A helical minibinder for Bacillus subtilis YybR

The starting design was an 85-residue helical minibinder, modelled against YybR, an uncharacterized HTH-type transcriptional regulator from Bacillus subtilis.

Starting design: DEDRLDPERAESYIAAMYALFGDDPEARRRIDRLAELYDRIVARERAGDEAAIRSAEARADRREARRLLRENERRYLRYLRRLRR

Target: MSEKKNIYPNKEGCPVEFTLDVIGGKWKGILFYHMIDGKKRFNEFRRICPSITQRMLTLQLRELEADGIVHREVYHQVPPKVEYSLTEFGRTLEPIVLQMKEWGESNRDVLESYRSNGLVKDQQK

This is the structural model for those sequences.
Amino acid sequence: MSEKKNIYPNKEGCPVEFTLDVIGGKWKGILFYHMIDGKKRFNEFRRICPSITQRMLTLQLRELEADGIVHREVYHQVPPKVEYSLTEFGRTLEPIVLQMKEWGESNRDVLESYRSNGLVKDQQK
Amino acid sequence: DEDRLDPERAESYIAAMYALFGDDPEARRRIDRLAELYDRIVARERAGDEAAIRSAEARADRREARRLLRENERRYLRYLRRLRR
């Protein structure tokens, strides 16, 4: 059989690409991680991620909601309140996001060492 | 009367208006504009640049943000009245 790639049917590519489309990028993993311990309000994310713009935060949360990962609850009070939480389906990503956290914690110093040292033959430039 | 936005109030309305009306392009444009202005106001305050905070541009941003916040508050209150009927 010359078809070794039939585990990637259609135009979608490899399964890792699917996962990255859902949780990849700078913000979605961070937002997800901070919902693991419970629901969050929009302004709580702003405190956690002070560099994210309002529009980007909205876009990220809408995409997570559209993919079924996040539930949005609007409380019809004055002033209004909006809360975000992980769905049952969304929680299936929890082990992945926790592994991202663990790797980051365990390997920050190693990565910084590589970045600080650079390759010796490249430092001459 | 006050020129400063209440950050918690502004963020509450921005979040809710996106959630309730973000699919309507005209409503989204108004929410986007308020969110942009609010982000600029907060960024100036975080930077601590007193000249930028007192600038004519910063004052204009705060005035426009306050106007847009009031518009969004009125739209939200109308929505609540319809919802409760």

Binder helix 1 lay across target Phe42, Gln54, Thr58, Pro79, Pro80 and Val82. From helix 2, Asp32 and Asp39 formed salt bridges with target Arg55 and Arg46, respectively, while helix 4 rested on the target loop running from His76 to Pro80.

Each new design introduced swaps into the template, meaning the best design so far. All structures and effects described here were predicted by computation, not measured.

1. The swap D39H replaced the helix 2 aspartate that paired with target Arg46, lay against Thr53 and Gln54, and hydrogen-bonded to the Gln54 backbone. The design came out behind in the prediction and was set aside. Histidine kept only the Thr53 contact, probably because a largely neutral ring could not stand in for a carboxylate between an arginine and a backbone amide.

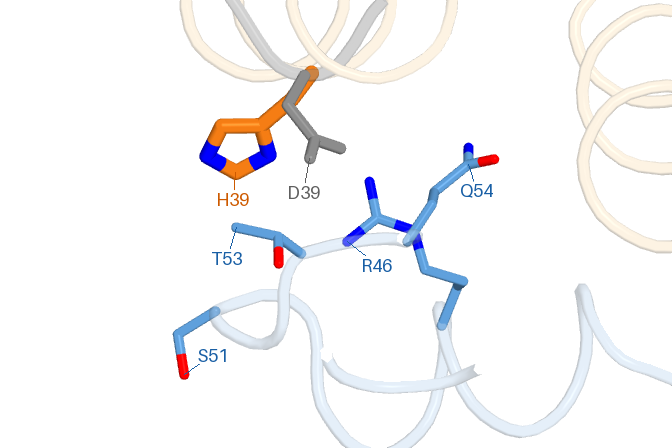
D39H near target Arg46, Thr53 and Gln54, with the old side chain gray, the new one orange and target residues blue. Each close-up shows one of several predicted models, with close polar atoms joined by dashes; the text goes by what most predictions agree on, which may be fewer bonds.

2. I14V shortened a helix 1 residue touching target Gln54, and L83R changed a helix 4 leucine resting on target His76. The predicted effect was positive, and this design became the template. Both new residues kept those partners, while binder Asp39 and the backbone of binder Ala35 gained hydrogen bonds to target Gln54. The smaller valine may have let that glutamine settle against helix 2, although neither swap was tested alone.

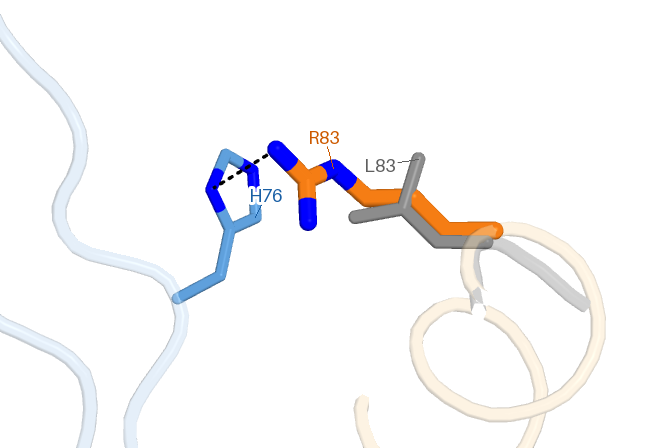
L83R beside target His76.

3. D1P and R85Q altered the two ends of the binder, neither of which had a steady hold on the target. The pair was predicted to be harmless but brought no gain, so the template stood. The new residues also stayed clear of the target, which likely explained why they mattered so little.

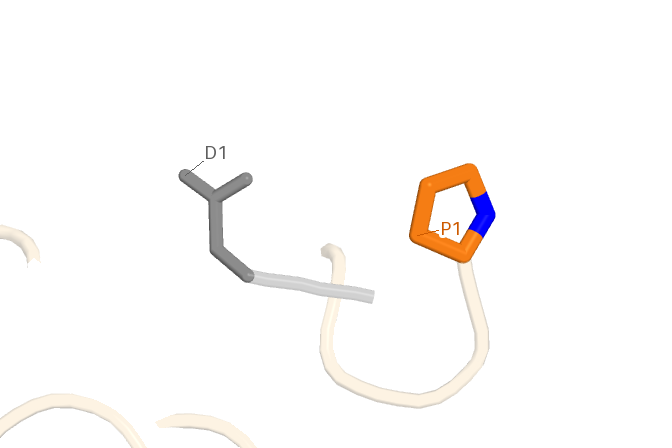
D1P, with the old binder overlaid on the new pose and no target residue near enough to draw.

4. R9Y placed a tyrosine in helix 1, where arginine had made no lasting target contact. This design came out ahead in the prediction, and the swap was kept. Binder Tyr9 lay against target Pro79, with no other contact changing. Aromatic faces pack well on proline rings, so this added contact was the likely source of the gain.

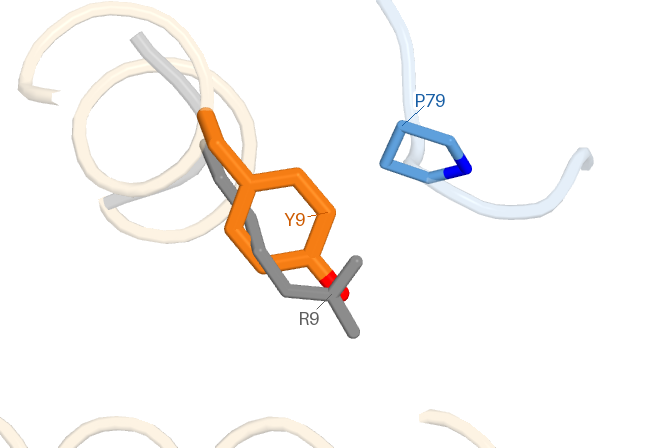
R9Y beside target Pro79.

5. Y76S removed a helix 4 tyrosine that nestled against target Gln77 and Pro80 and hydrogen-bonded to the Gln77 backbone. The swap was predicted to be very harmful and was dropped. The binder could no longer be placed on the target with confidence. Serine retained a hydroxyl but presumably lacked the reach and surface to hold this loop.

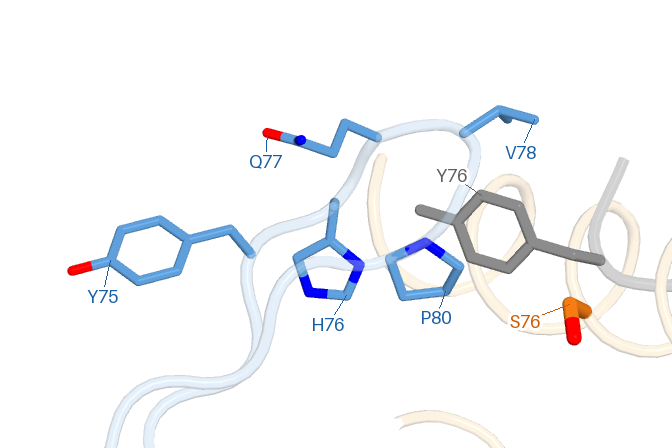
Y76S with target His76, Gln77, Val78 and Pro80.

6. Y9R and V14I restored two starting residues, replacing the tyrosine on target Pro79 and the valine on target Gln54. The predicted effect was negative, and the template kept Tyr9 and Val14. Isoleucine still met Gln54, but arginine only grazed Pro79. Losing the ring plausibly contributed, as design 4 suggested, while the isoleucine's share remained uncertain.

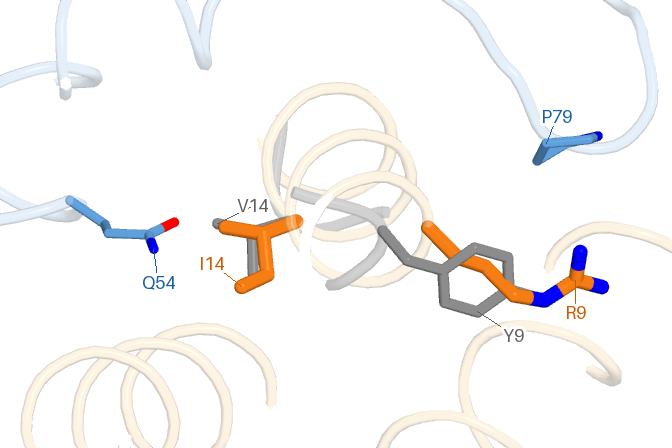
V14I and Y9R with target Gln54 and Pro79.

7. E11M replaced a helix 1 glutamate that formed a salt bridge with target Arg46 and touched Phe42 and Gln54. Alongside it, A35N enlarged a helix 2 alanine that met target Gln54 through packing and a backbone hydrogen bond. The design fell far behind in the prediction and was discarded. Methionine touched target Asn43 and Gln54, and asparagine hydrogen-bonded to Gln54, but the glutamate's salt bridge was gone, as was that between binder Asp32 and target Arg55. Lost charge pairing and crowding around Gln54 may both have contributed.

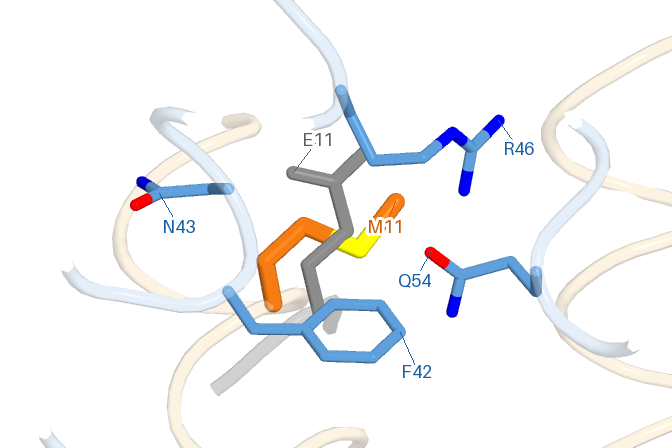
E11M among target Phe42, Asn43, Arg46 and Gln54.

8. Y18Q changed a helix 1 tyrosine lying on target Thr58, while Y76F removed the hydroxyl that bonded to the backbone of target Gln77. The predicted effect was strongly negative, so both tyrosines stayed. Glutamine touched and hydrogen-bonded to Thr58, and phenylalanine lay against target His76, Gln77 and Pro80 without the backbone bond. The cost could have come from the missing ring at binder position 18, the missing hydroxyl at 76, or both.

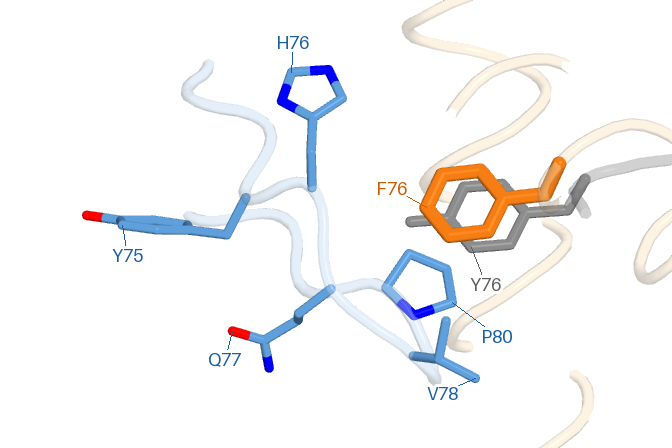
Y76F with target His76, Gln77, Val78 and Pro80.

9. I41A trimmed a helix 2 residue with no steady target partner, and R83L returned leucine to the position touching target His76. The design came out level in the prediction and was not adopted. Leucine met His76 as arginine had, suggesting that this contact needed no charge. That hinted at valine as the useful change in design 2, though I41A clouded the comparison.

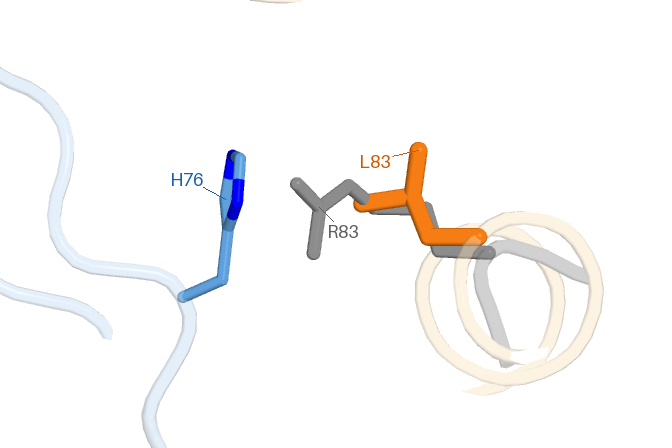
R83L beside target His76.

10. P7V, E36D and R54N changed residues in helices 1, 2 and 3, none in regular contact with the target. Together they were predicted to be slightly helpful, and all three entered the template. Of the new binder residues, only Asp36 engaged the target, joining binder Asp32 in pairing with target Arg55. That salt bridge was a plausible reason for the small gain, but the other swaps could have acted indirectly.

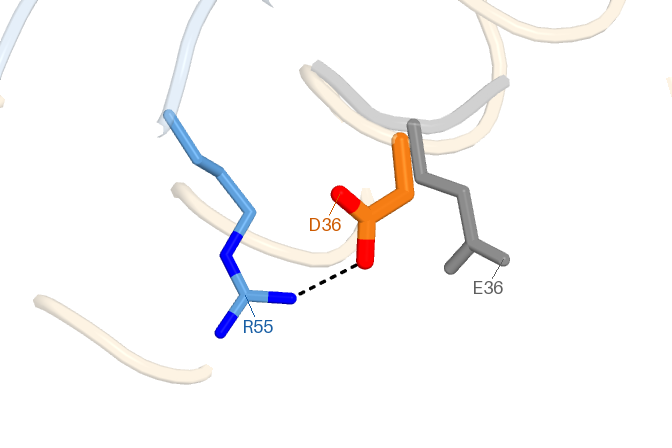
E36D beside target Arg55.

11. Y79H replaced a helix 4 tyrosine that both leaned on and hydrogen-bonded to target His76. The predicted effect was neutral, and the template was unchanged. The new histidine merely brushed His76 and made no hydrogen bond to it, suggesting that the tyrosine's contacts had contributed little.

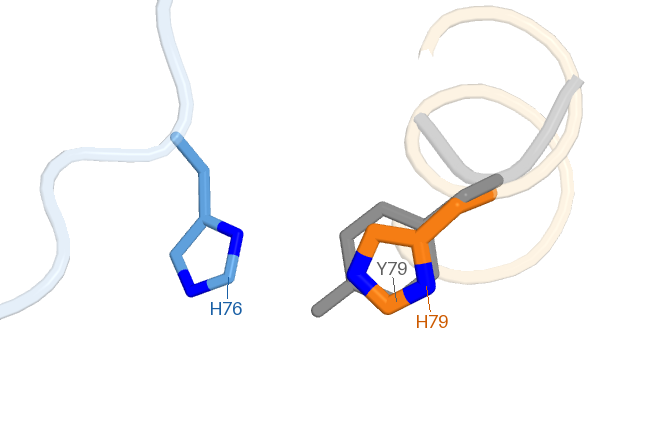
Y79H beside target His76.

12. A19Y enlarged a helix 1 alanine touching target Arg72. R46Y replaced the binder's own Arg46, in helix 2, which lay against target Pro50 and hydrogen-bonded to its backbone. The pair was predicted to be harmful and was left out. Binder Tyr19 reached target Val74 as well as Arg72, but binder Tyr46 found no steady partner. Losing the hold on Pro50 may have outweighed the added packing, or the ring at position 19 may have fitted poorly.

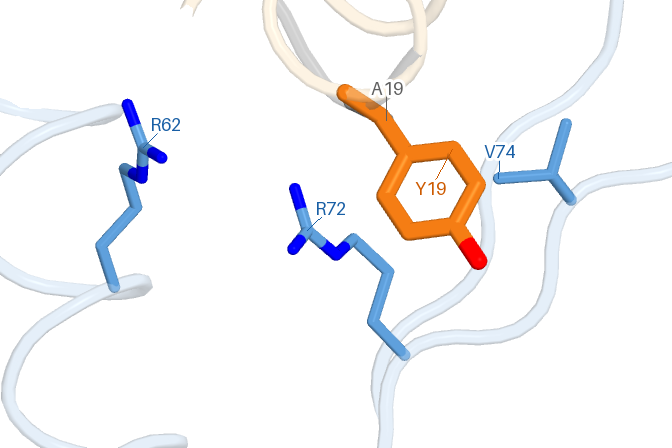
A19Y with target Arg62, Arg72 and Val74.

13. E8Y removed a helix 1 glutamate paired with target Arg47, and D39L removed the aspartate that engaged target Arg46, Thr53 and Gln54. This design came out far behind in the prediction and went no further. No reliable placement on the target emerged, so new contacts could not be read. Stripping two acids from opposite an arginine-rich surface was the likely cause, consistent with design 1.

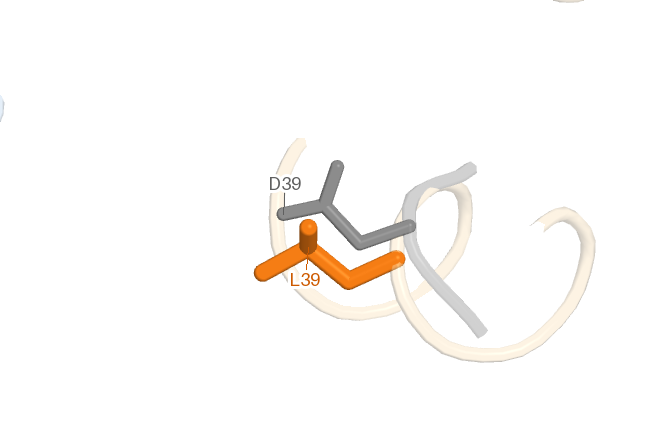
D39L, with the old binder overlaid on the new pose and no target residue near enough to draw.

14. G22E added a side chain in the loop after helix 1, where the template's glycine had no steady target contact. Y38S shrank a helix 2 tyrosine that only skimmed target Gln54. The design edged slightly ahead in the prediction, and both swaps were kept. Binder Glu22 formed salt bridges with target Arg62 and Arg72, and binder Ser38 hydrogen-bonded to Gln54. Either could have helped. Binder Asp23 lost its own bridge to Arg62, which perhaps limited the gain.

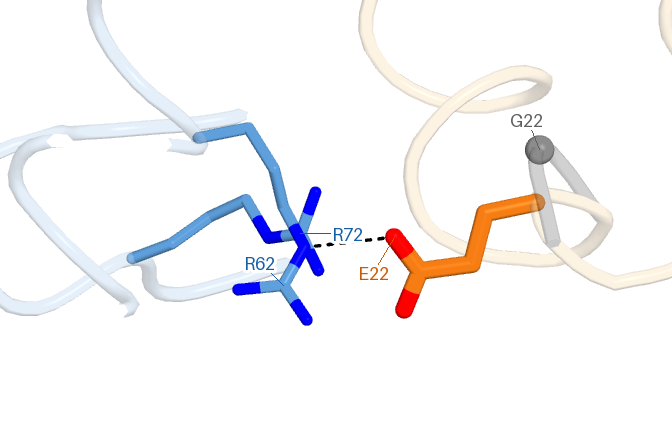
G22E with target Arg62 and Arg72.

Design 14 was the best overall, coming out far ahead of the start in the prediction, with a confidently modelled interface. It carried P7V, R9Y, I14V, G22E, E36D, Y38S, R54N and L83R.

Final design: DEDRLDVEYAESYVAAMYALFEDDPEARRRIDRLADLSDRIVARERAGDEAAINSAEARADRREARRLLRENERRYLRYLRRRRR

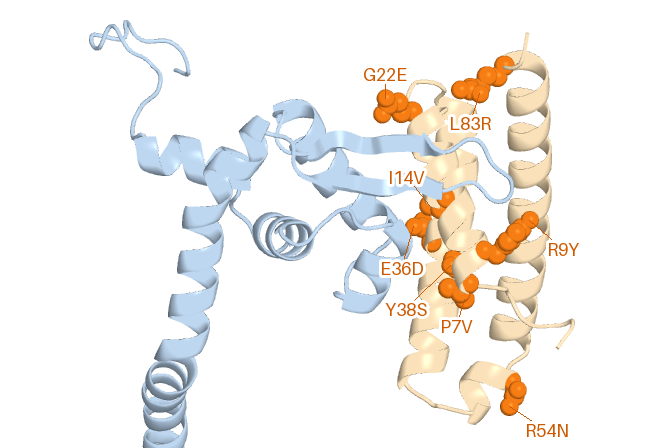
The final complex, with the target pale blue, the binder pale orange and side chains that differ from the start as orange spheres.

The predictions favored a binder that met this target's arginines with acids. Binder Asp39, facing target Arg46 and Gln54, had the clearest support. Glutamates at binder positions 8, 11 and 22 and aspartates at 32 and 36 extended the pattern, though none was tested alone. Around target Gln54, the favored design used the compact side chains of binder Val14, Ala35 and Ser38.

On the target loop from His76 to Pro80, the predictions favored aromatic rings, above all binder Tyr76, with Tyr9 adding a contact to target Pro79. Binder positions 79 and 83 and the chain ends appeared more tolerant. The clearest things to avoid were losing the carboxylate at binder position 39 and shrinking Tyr76. Paired swaps also cautioned, less directly, against removing binder Glu8, Glu11, Tyr18, Arg46 or the Tyr76 hydroxyl, and against enlarging binder Ala19 or Ala35.